# Side-chain replacements in a nanobody against a bacterial PBP domain-containing protein

The target is a bacterial PBP domain-containing protein: MKRITWLILLFFTSISPVSQAVEVITHPDLKIESLSAIKARNIFSMRSHNWPDGSPVRVYVLSDDNDLHKQFSKQKLGIFPYKLRRVWDRYVFSGTGQAPITVENEDEMIEVISTTKGAIGYANKGSVNVHIIEIR

The starting nanobody, numbered sequentially along its chain: QLQLVESGGGLVQAGGSLRLSCTASGSFTLMGWFRQGPGKEREFVAVIRLSSESTYYVDSVKGRFTISRDNAKNTLYLQMNSLKSEDTAVYYCAAVYISPFGQTKYWGKGTRVTVSS

Folding the sequences together gives this model.
Amino acid sequence: MKRITWLILLFFTSISPVSQAVEVITHPDLKIESLSAIKARNIFSMRSHNWPDGSPVRVYVLSDDNDLHKQFSKQKLGIFPYKLRRVWDRYVFSGTGQAPITVENEDEMIEVISTTKGAIGYANKGSVNVHIIEIR
Amino acid sequence: QLQLVESGGGLVQAGGSLRLSCTASGSFTLMGWFRQGPGKEREFVAVIRLSSESTYYVDSVKGRFTISRDNAKNTLYLQMNSLKSEDTAVYYCAAVYISPFGQTKYWGKGTRVTVSS
């Protein structure tokens, strides 16, 4: 005689309730666990070009009008998207630097970050093939 | 054919003002100004993104120079106020066209600005 059944229900599906959900992601070989907000701004504004070990930083972004980009720029960097574009435009126009590489969508972001050494970008939570960096 | 034509250079006293113009034929992503002082390398002055009119200036001219454009005439302006002898240079209009296949930079011939003390 079997007693069935309520003990099977302890599988937590991890539904992230975090409304912002955006995380800074890097290539999995990067050994950095966190960045200050100032350091993250310097990296994404293209002012900083190297990791502490001297290897090049490769920055990837979504388009300026992308909702995840707007969320990332405001919530993680504390910068409006148009101000980031302004800094990049100076570098492009002056010839003294570069804008980040633009990818088409979040899936492409995750793919390029997971396969490119020194890469940094952002995505929603749930990315399993990338290293998540805490912004403190 | 994409062309940039500058005007408005000249001699001005220190503390004075001058407005440079650059008339463009064609469409661009970015436009702006460089300058080259005597014995110096060409340096960035200011840039505007034409779609948004967002601007950026080199620190030495912030608050004194204003970049703007007339959308209808495809004309770029550089309003230069509170001029200093250090602002003496040949001023070059430049434009960048950005496409999926790359970017191309175009230069004007320059217009001379002399600031007398």

All structures and binding effects here come from calculation, not experiment.

## Design 1: A95W

Q: Is any binding benefit predicted from A95W?

A: None. It is a predicted liability, so the starting nanobody remains the current lead. Binder Ala95, at the base of the CDR3 loop, only grazes target Phe93, and tryptophan makes no lasting target contact. The contacts don't explain the loss, though so large a ring may disturb the loop.

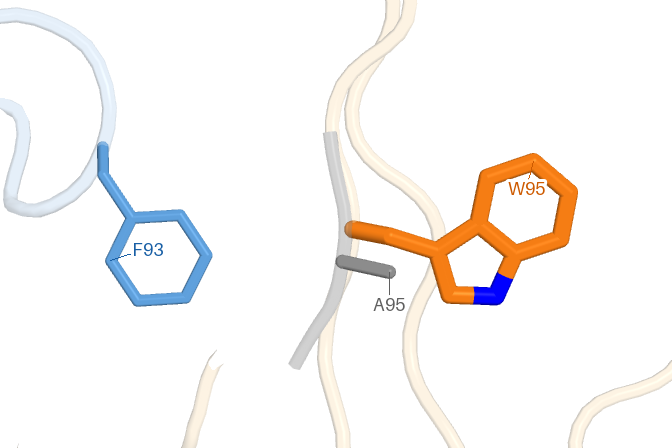
A95W is shown with the old side chain in gray, the new one in orange and target Phe93 in blue. Throughout, dashed lines are the polar contacts of just the one model drawn; only those that persist from model to model count as bonds in the text.

## Design 2: G32Q

Q: A quick check on G32Q: gain, loss or wash?

A: A large predicted loss. Binder Gly32, just after CDR1, brushes target Phe93, and with glutamine the nanobody has no reliable placement on the target. Glycine's lack of a side chain probably leaves room for the target's ring.

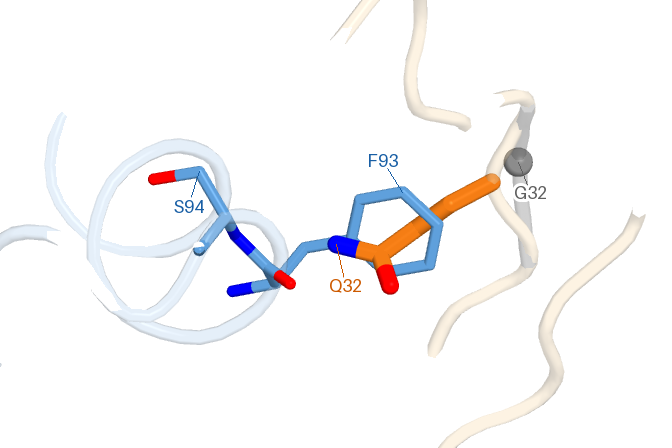
G32Q is overlaid on the current lead's pose, beside target Phe93 and Ser94.

## Design 3: Y56R

Q: Might the Y56R variant be expected to bind more poorly?

A: Yes, poorer binding is expected. Binder Tyr56, just past CDR2, rests against target Arg90 and hydrogen-bonds to it. Arginine touches target Arg86, Val87 and Arg90, but loses that bond and brings its positive charge close to Arg90. Repulsion at this short range probably outweighs a new hydrogen bond from the backbone of binder Tyr57 to the same residue.

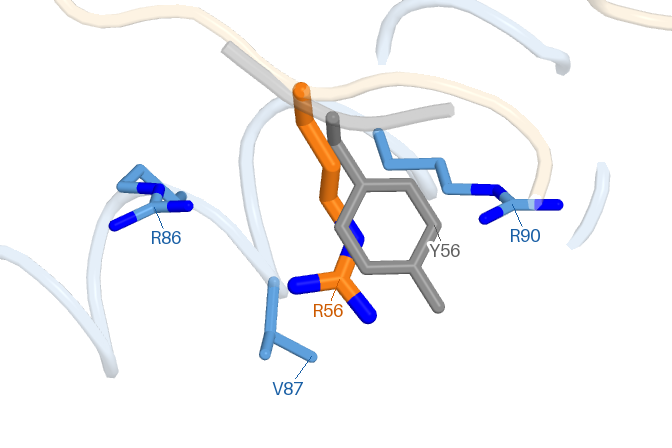
Y56R is shown with target Arg86, Val87 and Arg90.

## Design 4: A95V

Q: Is predicted binding better after A95V, or not?

A: Not better; the prediction is about unchanged, and the current lead keeps alanine. Valine gives up the faint touch on target Phe93 and makes no stable contact in its place. That touch apparently matters little, and the position seems to accept a modest increase in size.

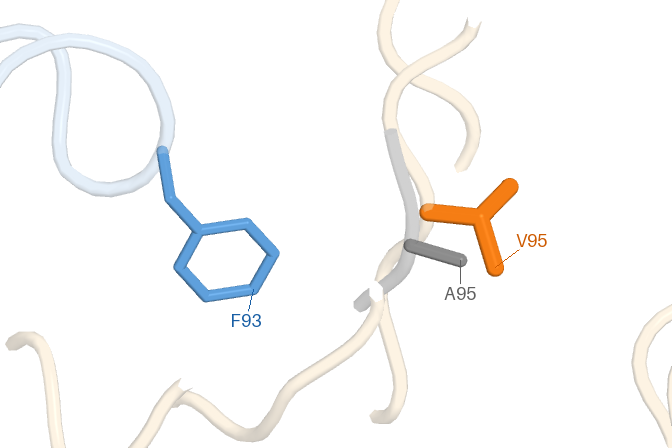
A95V is shown with target Phe93.

## Design 5: L30Y

Q: Does L30Y reduce modelled binding?

A: Yes, modelled binding drops sharply. Binder Leu30, in CDR1, lies against Asp89, Val92 and Phe93 on the target's helix. With tyrosine, no convincing complex emerges. The longer, rigid ring probably cannot fit where the compact leucine sits.

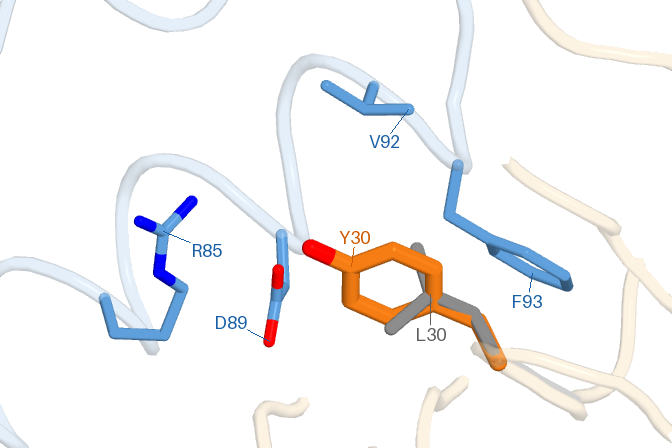
L30Y is overlaid on the current lead's pose, beside target Arg85, Asp89, Val92 and Phe93.

## Design 6: K105Q

Q: We need a binder at least as good as the current lead. Does K105Q clear that bar?

A: Yes, it roughly matches it in predicted binding, though it is not carried forward. Binder Lys105, late in CDR3, hydrogen-bonds to the backbone of target Phe93, and neutral glutamine does the same. This suggests that the contact needs a hydrogen-bond donor more than a charge.

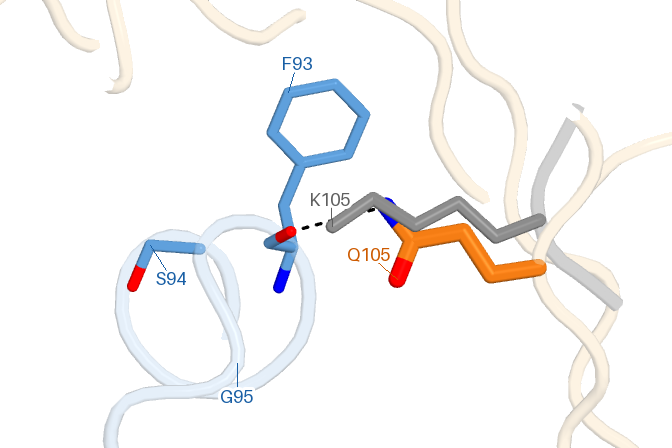
K105Q is shown with target Phe93, Ser94 and Gly95.

## Design 7: Y56K

Q: Should we expect any binding benefit from Y56K?

A: Neither benefit nor harm is expected, so tyrosine stays. Lysine still leans on target Arg90 but loses tyrosine's hydrogen bond. Meanwhile, the backbone of binder Tyr57 bonds to that arginine, and binder Ser54 settles against target Arg86. Unlike arginine at position 56, lysine shows no close approach of like charges, which may be why it is tolerated.

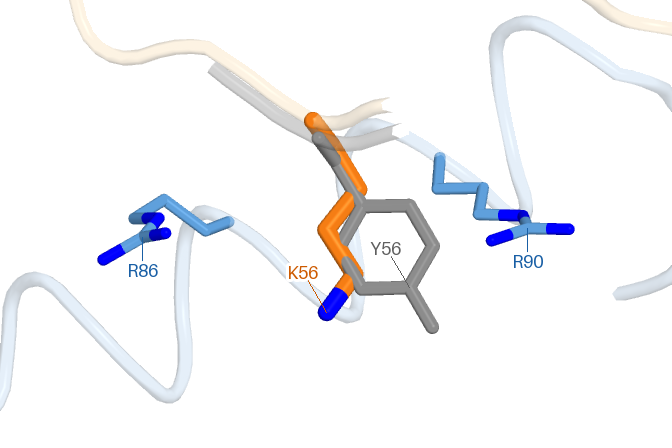
Y56K is shown with target Arg86 and Arg90.

## Design 8: R49Y

Q: Is R49Y a gain, a loss or a wash?

A: A heavy loss in computed binding. Binder Arg49, in CDR2, forms a salt bridge with target Asp89 and lies against target Arg85 despite their shared charge. The tyrosine variant cannot be placed with confidence. Losing the salt bridge is a likely cause, although the ring may also fit badly.

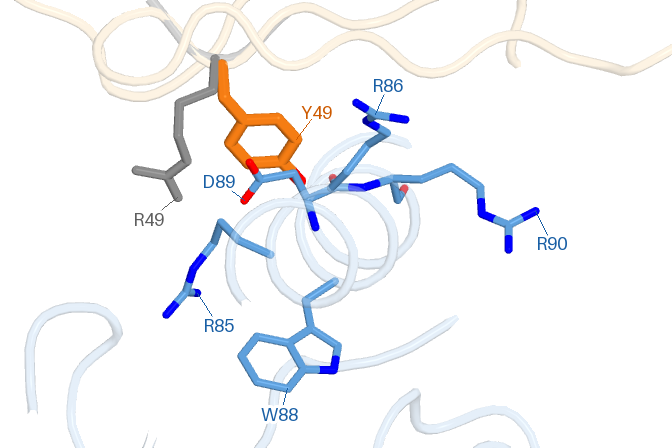
R49Y is overlaid on the current lead's pose, beside target Arg85, Arg86, Trp88, Asp89 and Arg90.

## Design 9: G32F

Q: Would we expect the G32F variant to bind more poorly?

A: Yes, weaker binding is expected. Where glycine scarcely reaches the target, phenylalanine presses on its Val92 and Phe93. Binder Lys105 also gains packing against Phe93, and binder Gln103 and Lys105 bond to the backbone of target Ala99 and Gly97, respectively. However, binder Leu30, Phe44 and Val47 all lose their hold on target Phe93. The added ring seems to displace it from its hydrophobic pocket, a cost the new contacts do not repay.

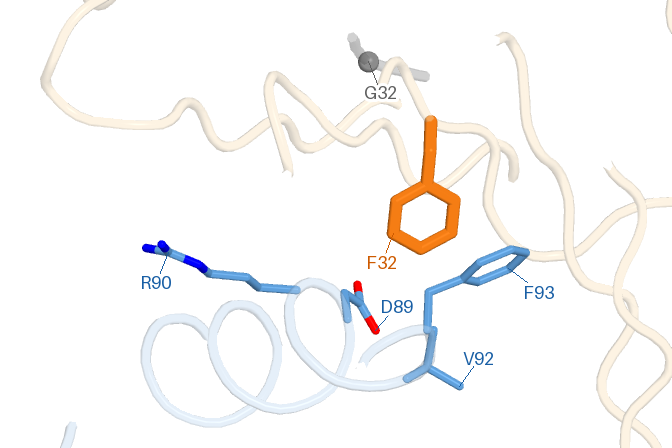
G32F is shown with target Asp89, Arg90, Val92 and Phe93.

## Design 10: K105R

Q: Is computed binding better after K105R, or not?

A: Better, yes, by prediction, and this variant becomes the current lead. Lysine hydrogen-bonds to the backbone of target Phe93, whereas arginine reaches the backbones of both Val92 and Phe93. Its broad guanidinium group carries several donors, which probably suit the exposed carbonyls at the end of the target's helix.

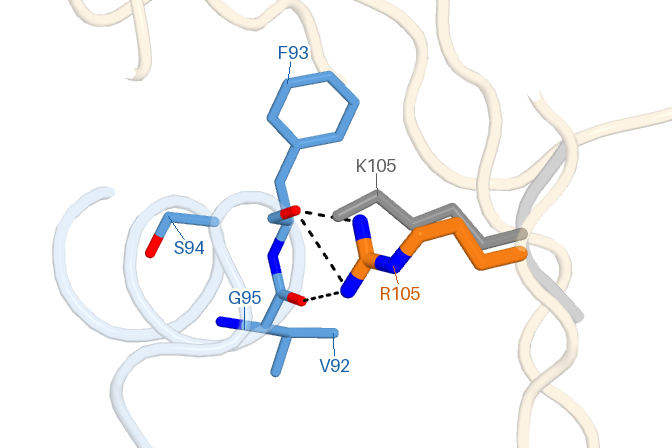
K105R is shown with target Val92, Phe93, Ser94 and Gly95.

## Design 11: R105W

Q: Does R105W reduce predicted binding?

A: Yes, the predicted reduction is large, so arginine stays. Its bonds to the backbone of target Val92 and Phe93 give way to a complex with no dependable arrangement. Tryptophan's lone side-chain donor sits in a bulky ring, which probably cannot reach in as the flexible lysine, glutamine and arginine do.

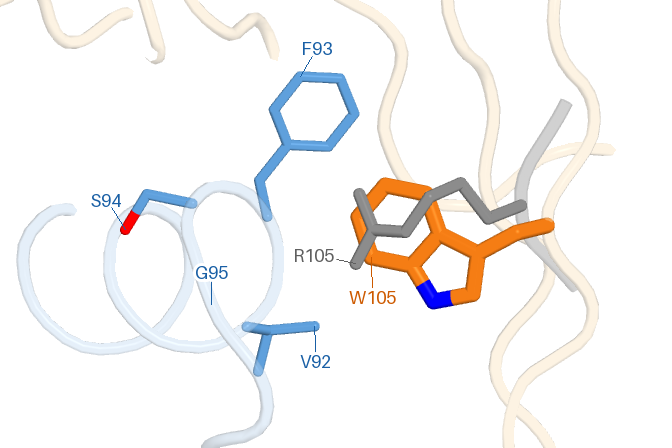
R105W is overlaid on the current lead's pose, beside target Val92, Phe93, Ser94 and Gly95.

## Design 12: L30K

Q: Is the L30K variant at least as good as the current lead?

A: No, its predicted binding falls far short. Leucine covers target Asp89, Val92 and Phe93, while lysine leaves the binding mode uncertain. Lysine could in principle pair with the aspartate, but the other two residues are hydrophobic. Together with L30Y, this suggests a need for a nonpolar side chain of about leucine's size.

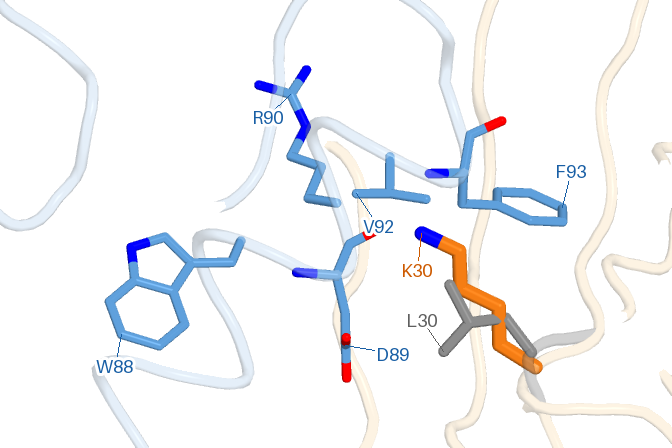
L30K is overlaid on the current lead's pose, beside target Trp88, Asp89, Arg90, Val92 and Phe93.

## Design 13: V96I

Q: Does V96I bring any binding benefit?

A: Yes, a predicted benefit, and it joins K105R in the current lead. Binder Val96, early in CDR3, sits against target Phe93. Isoleucine keeps that contact and extends to target Val92. Its extra carbon probably buries more hydrophobic surface without crowding the pocket.

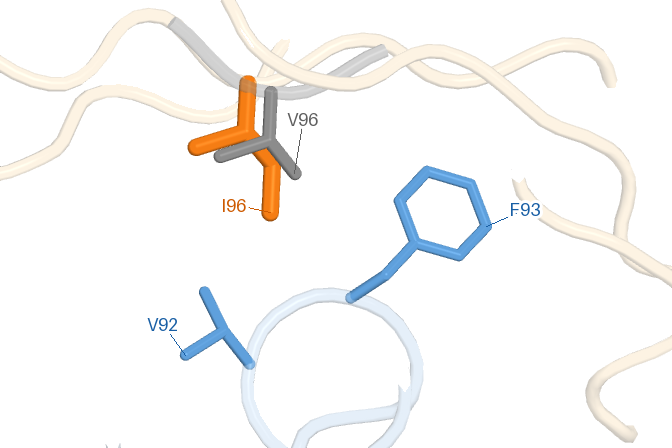
V96I is shown with target Val92 and Phe93.

## Design 14: F28A

Q: What about F28A: gain, loss or wash?

A: A predicted wash, and the replacement is not kept. Neither phenylalanine nor alanine at this CDR1 position holds a contact with the target, which may explain why the ring is dispensable. Binder Ser54 picks up a hydrogen bond to target Arg86, with no evident benefit.

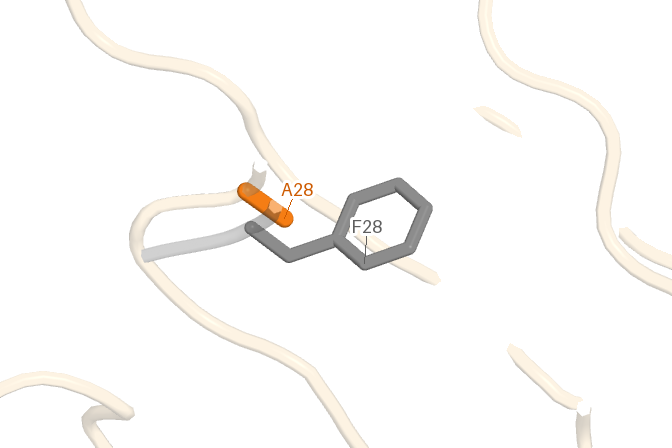
F28A is shown with no target residue near enough to draw.

## Design 15: Y56D

Q: Might the Y56D variant be expected to bind more poorly?

A: No; it is expected to bind better, and it becomes the current lead. Tyrosine lies against target Arg86 and Arg90 and hydrogen-bonds to the latter. Aspartate still touches both and forms a salt bridge with Arg90. The backbone of binder Tyr57 also bonds to that arginine, while binder Lys62 brings a like charge near it. Because the backbone bond also appears with Y56R and Y56K, the salt bridge is the likelier source of the gain.

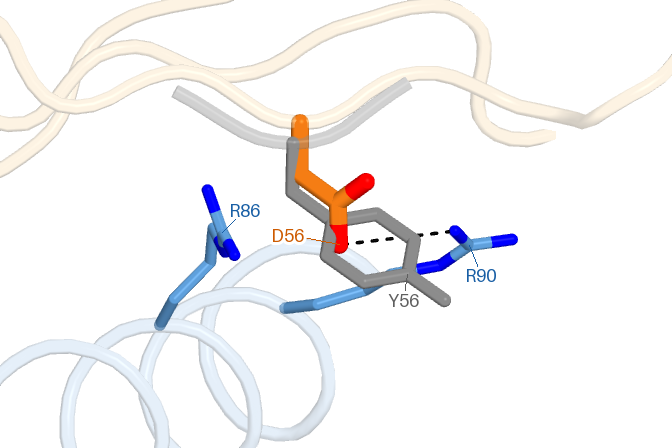
Y56D is shown with target Arg86 and Arg90.

## What this target wants from a binder

The best design combines K105R, V96I and Y56D, and is predicted to bind far better than the start: QLQLVESGGGLVQAGGSLRLSCTASGSFTLMGWFRQGPGKEREFVAVIRLSSESTDYVDSVKGRFTISRDNAKNTLYLQMNSLKSEDTAVYYCAAIYISPFGQTRYWGKGTRVTVSS

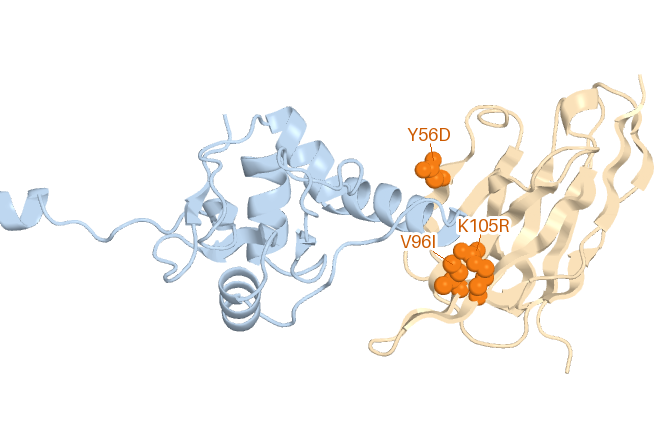
The final complex shows the target in pale blue and the binder in pale orange, with the side chains from Y56D, V96I and K105R as orange spheres.

The predictions favor a hydrophobic pocket around target Phe93, lined by binder Leu30, Phe34, Phe44, Val47, Ala94 and Ile96, with Gly32 apparently leaving room for the ring. Isoleucine at binder position 96 extends this surface to target Val92.

Around the pocket, they favor complementary charges: binder Arg49 against target Asp89, and binder Asp56 against target Arg90. At binder position 105 they favor a flexible hydrogen-bond donor for the target's backbone, with arginine the best of those tried.

They disfavor glutamine or phenylalanine at binder position 32, tyrosine or lysine at 30, tyrosine at 49, arginine at 56, and tryptophan at 95 or 105.